The target was a PIN domain-containing protein from a Micrarchaeota archaeon.

Target sequence: MATKICLDTDVVLDFFKGDMKTVQKIKQYSQADKLCLTSLSYFELLTVIRGSPRWEIVNIVEKMEMLDFDRKAAVRASKIYENAVETHLQLGMRELVIASVCISNKALLLTGKRQPYEGIKGLKFV

Starting minibinder: MEEVKRKLREILSQKLSDKEFIEKAEEVLEEYGEEVEEYEGSEEKEANALIASFQLMLQLISN

Here is the predicted structure of the unmutated complex.
Amino acid sequence: MATKICLDTDVVLDFFKGDMKTVQKIKQYSQADKLCLTSLSYFELLTVIRGSPRWEIVNIVEKMEMLDFDRKAAVRASKIYENAVETHLQLGMRELVIASVCISNKALLLTGKRQPYEGIKGLKFV
Amino acid sequence: MEEVKRKLREILSQKLSDKEFIEKAEEVLEEYGEEVEEYEGSEEKEANALIASFQLMLQLISN
């Protein structure tokens, strides 16, 4: 099975802004791996294009596998949340949801900022 | 360069079938791909991103 590589919102935006390191990574991964996007990141992207028609973003990301925050991810999120409380880890809700979706789908996270995700056990990065 | 970028955005924004997109993308990449990728500056970044978007879409379609 091809490796699932989940694109965080900032990576998708960096691609469309022409960040060449990001562009080359995404082109490389699209050849041998499976590009995915969480439904939360899709929502965040849709909010960015509101007020400006950016259908190029929508048309491309709709070709990627969508990873939903389903029941399995929700159970995973609750465990991450409990651990964060016990260890006093400051964790944003968006990062909790994205991490839980990635972990439950065995996907590697590609993000421009790993720091908000630090301390989440089971989350793997590209 | 602004007119090239406008044309590329128009094509990428259309709801095209995979076959229609492939035909358009091949024309775009042949006509503009090398020239845009060699262009420098902030205009280059946006144009390079548009060319890369055609390349990525072709790859996603072929998968």

All structures and binding outcomes here were computed, not measured.

## Mutant 1

N48I/F54L/S62Q changed the binder's third helix, where Asn48 grazed target Met20 and neither Phe54 nor Ser62 made steady contact. Predicted affinity rose, and this mutant became the template. Ile48 packed against target Gly18 and Met20, while the other two positions stayed uninvolved. A nonpolar side chain probably suited the methionine better than an amide, though no swap was tested alone.

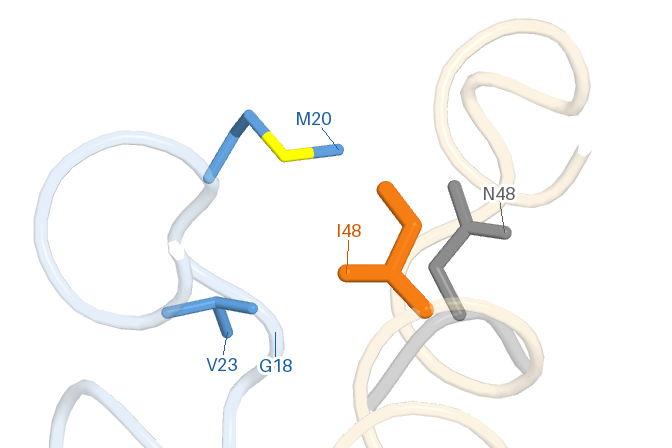
N48I beside target Gly18, Met20 and Val23, with the old side chain gray, the new one orange and the target blue. In every panel, a dashed line is a polar contact in that particular model; only those that persist from model to model count as bonds in the text.

## Mutant 2

S13K/I61M replaced two peripheral residues: Ser13 brushed target Trp55, Glu56 and Asn59, and Ile61 brushed target Lys63. Predicted binding was far weaker, and the template was kept. The mutant had no reliable placement on the target, a result such faint original contacts did not explain.

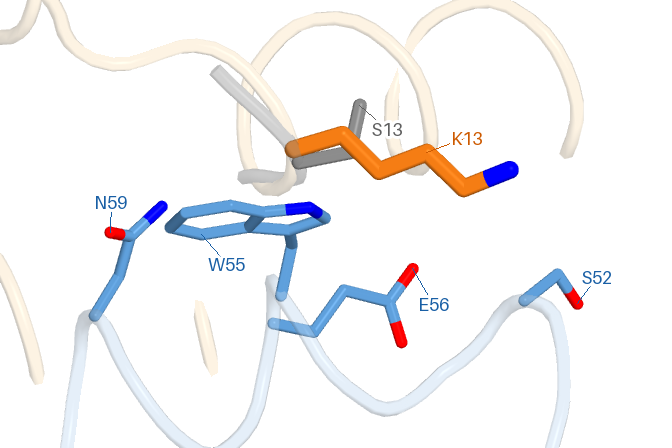
S13K with target Ser52, Trp55, Glu56 and Asn59.

## Mutant 3

E40D/K45H shortened Glu40, which rested on target Met20, and replaced Lys45, which skimmed target Lys17, Gly18 and Asp19. The predicted loss was large, so neither swap was retained. The modelled binding position was uncertain. Aspartate may have been too short to reach the methionine, but the histidine could also have contributed.

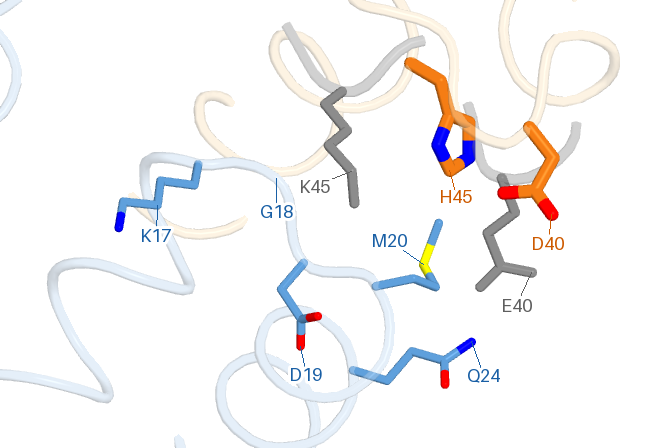
K45H and E40D laid onto the template's pose, near target Lys17, Gly18, Asp19 and Met20.

## Mutant 4

R9K/S13W altered the first helix, where Arg9 and Ser13 both lightly touched target Glu56. Predicted affinity fell, and the template stood. Trp13 packed on target Ser52 and hydrogen-bonded to Glu56, while Lys9 made no steady contact. Binder Leu12 lost its backbone hydrogen bond to target Asn59, and binder Leu60 left target Met64, suggesting that the new contacts came with a shift in seating.

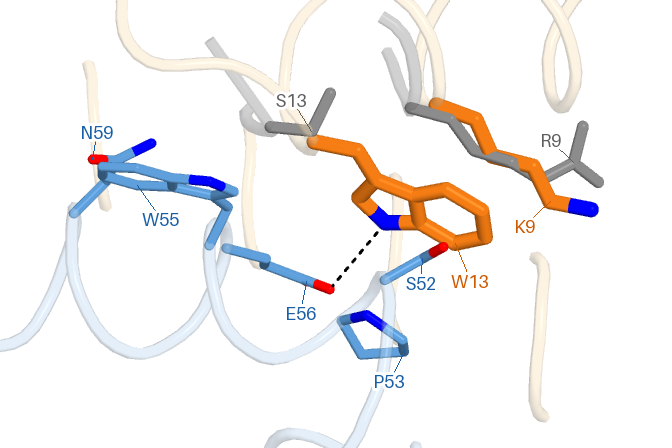
S13W and R9K with target Ser52, Trp55, Glu56 and Asn59.

## Mutant 5

L12T/K45W/S53M removed Leu12, which packed on target Glu56 besides bonding to Asn59. Lys45 lay at the interface's edge, and Ser53 grazed target Phe15, Phe16 and Ile60. The mutant was predicted to bind far more weakly and was dropped. No dependable complex emerged. Threonine offers less nonpolar surface than leucine and favors helices less, although crowding by either larger replacement was also plausible.

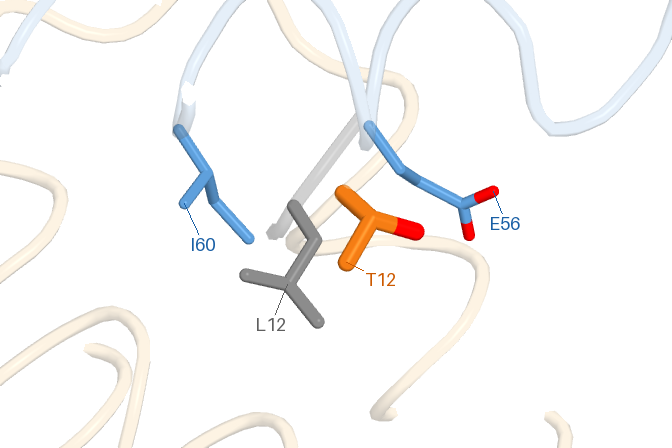
L12T laid onto the template's pose, beside target Glu56 and Ile60.

## Mutant 6

E40T/L56D/Q59Y changed three packing residues: Glu40 on target Met20, Leu56 on target Phe15, Ile26 and Ile60, and Gln59 on target Ser30 and Gln31. The predicted effect was strongly negative, leaving the template unchanged. The binder could not be placed with confidence. Asp56 was a likely culprit, since burying a carboxylate among hydrophobic residues strips away its water without supplying a polar partner.

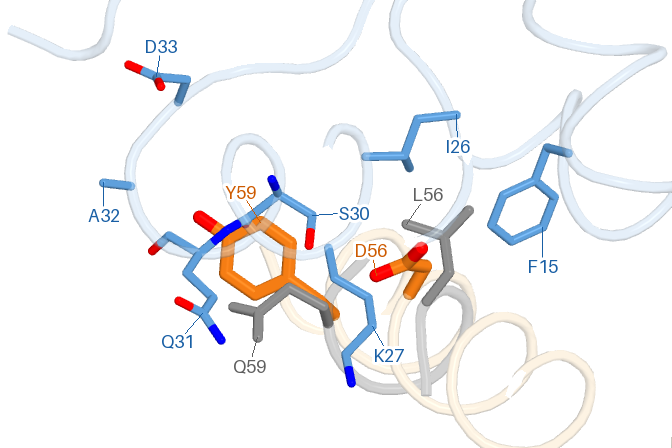
L56D and Q59Y laid onto the template's pose, with target Phe15, Ile26, Ser30 and Gln31.

## Mutant 7

In Q14L/L50Y/L60M, the outgoing Gln14 had a backbone hydrogen bond to target Asn59, Leu50 brushed target Glu56, and Leu60 packed on target Lys63 and Met64. Predicted affinity fell sharply, and the swaps were discarded. The model gave no trustworthy arrangement. Leucine at 14 might have reshaped its loop, or the other swaps might have disturbed the third helix's fit.

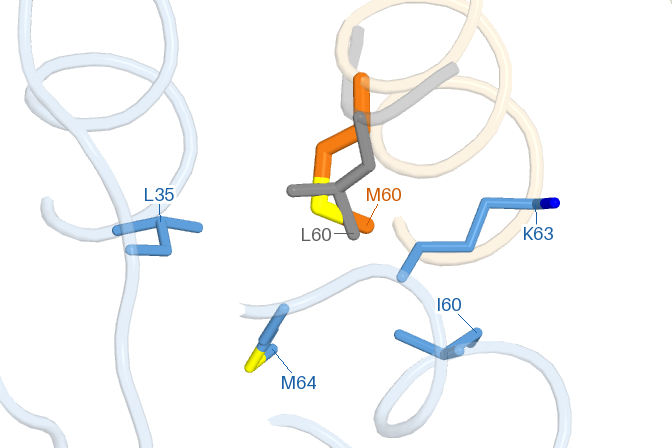
L60M among target Leu35, Ile60, Lys63 and Met64.

## Mutant 8

E37K/E44D replaced glutamates in the second helix and the following loop, neither in steady contact with the target. Predicted binding was stronger, and this mutant became the template. Lys37 and Asp44 also stayed off the interface, so contacts did not account for the result. An effect on the binder's own charge balance or loop shape was possible.

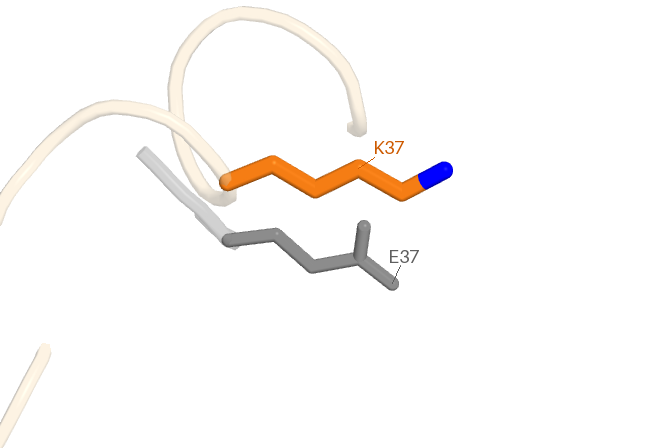
E37K, with no target residue close enough to be drawn.

## Mutant 9

K15L/D18L/A49G removed two salt bridges, from Lys15 to target Glu62 and from Asp18 to target Lys63, along with the Ala49 methyl group that met target Phe16. A large predicted loss ruled the mutant out. Its position on the target was unresolved. Leucines cannot pair with charges, and glycine loosens helices, so each swap could have done harm.

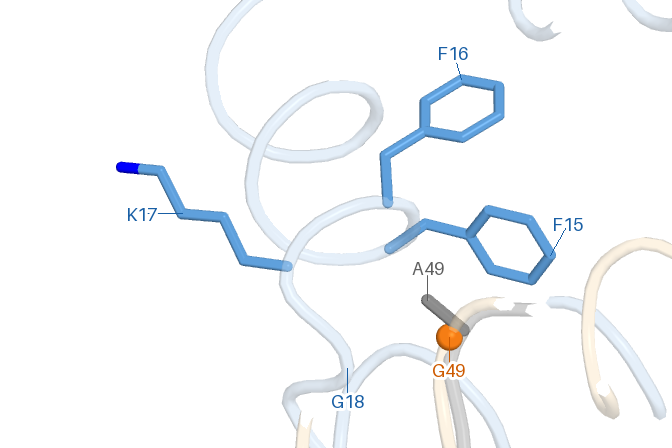
A49G beside target Phe15, Phe16, Lys17 and Gly18.

## Mutant 10

Q14E/E40R/L56I revisited Gln14, bonded to target Asn59; Glu40, on target Met20; and Leu56, on target Phe15, Ile26 and Ile60. The mutant was predicted to bind much more weakly and was set aside. Glu14 kept the backbone bond, but Arg40 made no steady contact. Ile56 held target Phe15 and Ile26 while exchanging Ile60 for Lys27. Binder Lys45 and Gln55 gained contacts with target Gly18 and Lys27, respectively, which apparently could not offset the altered packing.

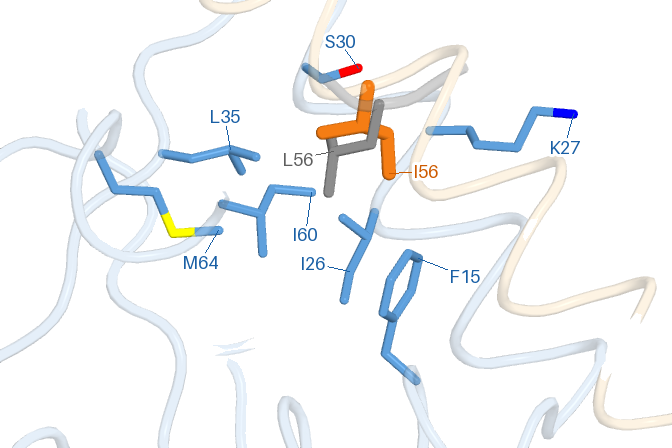
L56I with target Phe15, Ile26, Lys27 and Ile60.

## Mutant 11

Y39N/Q59Y replaced Tyr39, which lay against target Met20, and Gln59, which lay against target Ser30 and Gln31. The predicted effect was negative, and the template remained. Tyr59 kept that packing and added hydrogen bonds to both residues' backbones. However, binder Asn39 and Glu40 no longer held target Met20, Leu60 left target Met64, and Asn63 lost its hydrogen bond to the target's Ser30 backbone. These losses probably outweighed the new bonds.

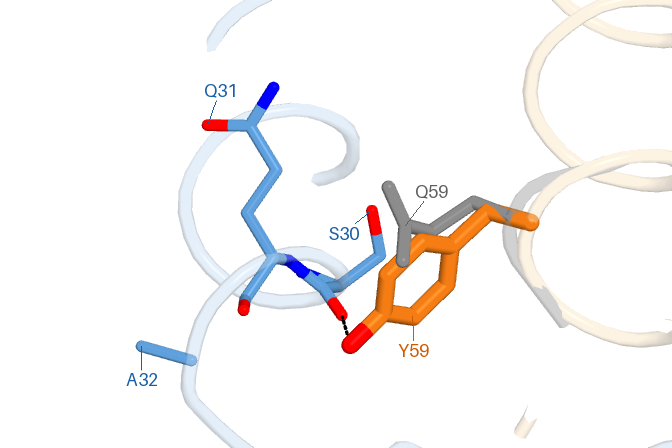
Q59Y beside target Ser30, Gln31 and Ala32.

## Mutant 12

S13Y/M57N enlarged the lightly engaged Ser13 and replaced Met57, which packed on target Asn59, Ile60 and Lys63. Predicted affinity was essentially unchanged, so the template was kept. Tyr13 packed on target Ser52, Pro53 and Glu56, while Asn57 retained target Ile60 and hydrogen-bonded to Lys63. Binder Lys15 and Ser53 gained contacts, but the Leu12 backbone bond, the Asp18 salt bridge and Leu60's contact with target Met64 disappeared. Gains and losses seemed to cancel, and bulk at 13 was not necessarily harmful.

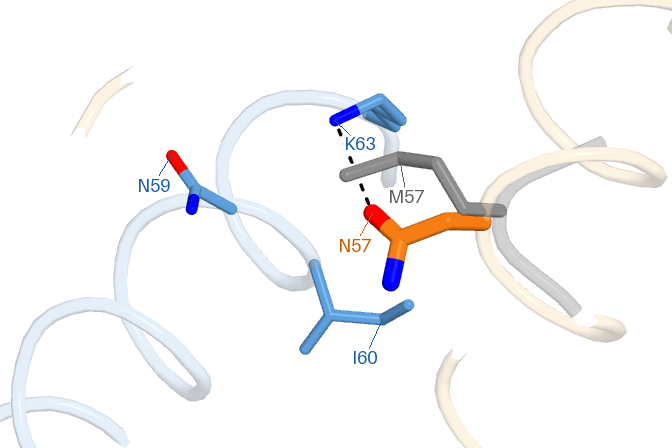
M57N with target Asn59, Ile60 and Lys63.

## Mutant 13

E40K/Q59Y reversed the charge of Glu40, on target Met20, and again replaced Gln59, on target Ser30 and Gln31. Predicted binding was much weaker, and neither swap was carried forward. Lys40 sat near target Lys27, Tyr59 packed only on target Gln31, and binder Asn63 again lost its hydrogen bond. Repulsion between the lysines probably contributed, but could not explain every result at 40, where acidic and neutral replacements had also accompanied predicted losses.

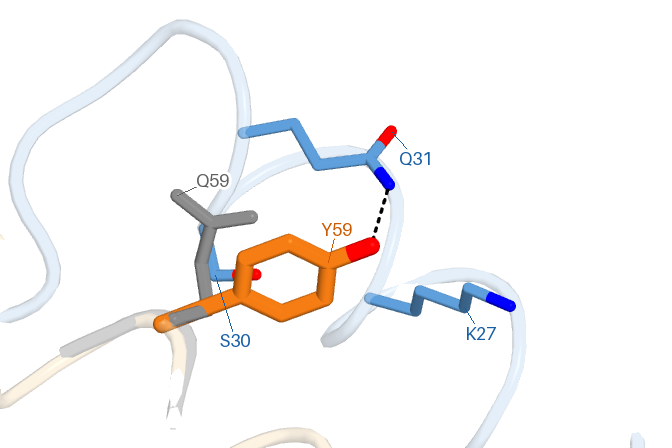
Q59Y with target Lys27, Ser30 and Gln31.

## Mutant 14

V4I/A47F enlarged residues in the first and third helices, neither of which steadily touched the target. The outcome was a predicted gain, and the mutant became the template. Ile4 and Phe47 formed no steady target contacts either. Better packing within the binder was conceivable, but the interface offered no explanation.

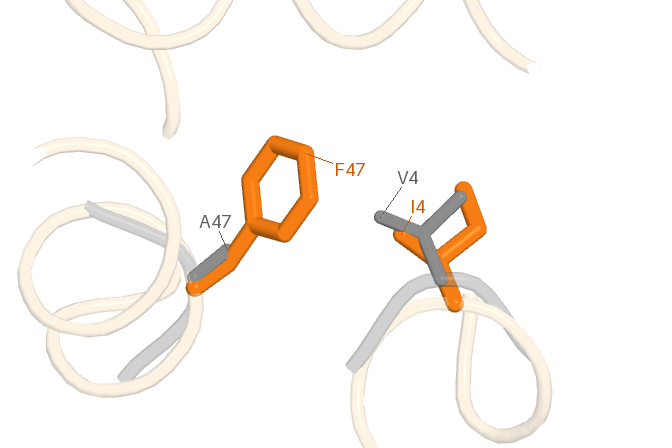
V4I and A47F, with no target residue near enough to be drawn.

## Mutant 15

A52Q/L56F enlarged Ala52, which met target Phe15 and Val23, and Leu56, which met target Phe15, Ile26 and Ile60. Predicted affinity dropped steeply, and the template stood. No convincing bound arrangement was found. The patch probably lacked room for one or both replacements, and glutamine also brought polarity to a hydrophobic surface.

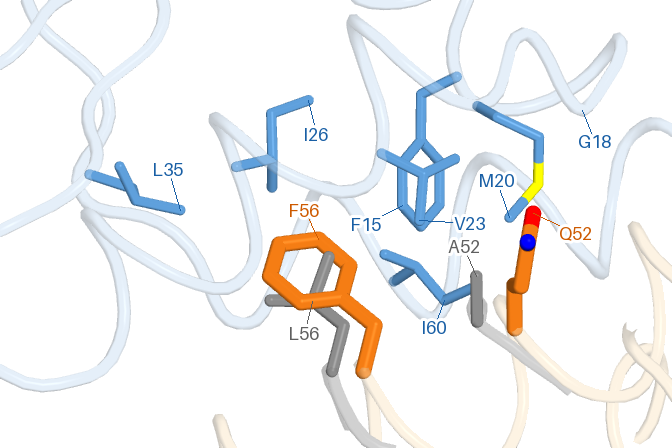
L56F and A52Q with target Phe15, Val23, Ile26 and Ile60.

## Mutant 16

Q14N/I48N shortened Gln14, bonded to target Asn59, and restored asparagine where Ile48 packed on target Gly18 and Met20. The predicted loss was large, and both swaps were rejected. Asn14 preserved the backbone bond, whereas Asn48 retained Met20 but lost Gly18. New contacts from binder Tyr39 to target Met20 and Gln55 to target Lys27 apparently did not compensate. Together with mutant 1, this supported isoleucine at 48 without isolating its effect.

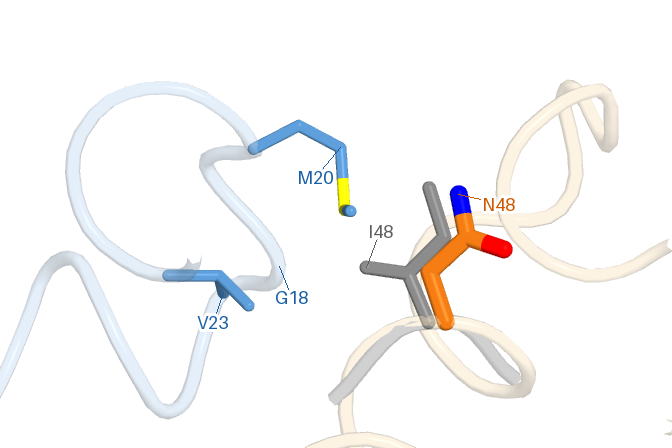
I48N beside target Gly18, Met20 and Val23.

## Mutant 17

S53P/Q55R changed Ser53, which skimmed target Phe15, Phe16 and Ile60, and Gln55, which skimmed target Lys27. The mutant was predicted to bind far more weakly and was not kept. Pro53 packed on both phenylalanines, while Arg55 made no steady contact. Contacts shifted elsewhere: binder Ala49 left target Phe16, Glu40 moved from target Met20 to Lys27, and Leu12's backbone bond moved from target Asn59 to Glu56. Proline, lacking a backbone NH, may have distorted the helix.

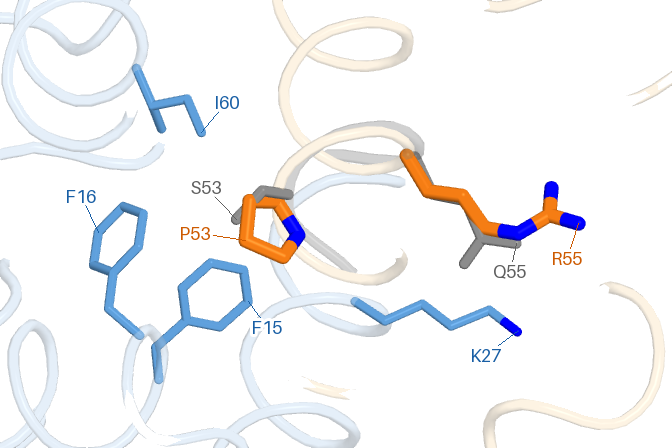
S53P and Q55R with target Phe15, Phe16, Lys27 and Ile60.

## What the predictions favored

The best design was mutant 14, carrying V4I/E37K/E44D/A47F/N48I/F54L/S62Q. It had a confidently modelled interface and was predicted to bind far more tightly than the start.

Final sequence: MEEIKRKLREILSQKLSDKEFIEKAEEVLEEYGEEVKEYEGSEDKEFIALIASLQLMLQLIQN

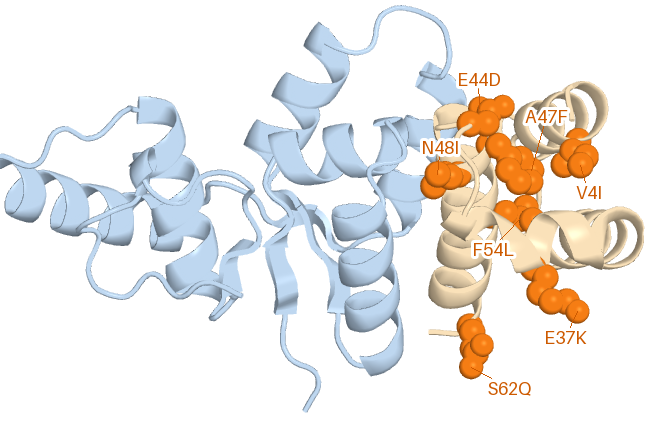
The final complex, with the target pale blue, the binder pale orange and side chains differing from the start as orange spheres.

Since swaps always came in groups, preferences at single positions remained inferences. The predictions favored a closely fitted nonpolar face on the binder's third helix: Ile48 against target Gly18 and Met20, small alanines at 49 and 52 against target Phe16, Phe15 and Val23, and Leu56 against target Phe15, Ile26 and Ile60. Binder Met57 and Leu60 extended this face toward target Lys63 and Met64, although Asn57 was tolerated alongside Tyr13.

Around that core, the models favored binder Glu40 on target Met20, an acidic Asp18 opposite target Lys63, and the amides Gln59 and Asn63 beside target Ser30. Binder Leu12 packed on target Glu56, and the backbone of residues 12 to 14 hydrogen-bonded to target Asn59.

The predictions argued against charge or altered shape at binder position 56, extra bulk at 52, positive charge at 40, glycine or proline within the third helix, and new edge contacts that displaced established ones.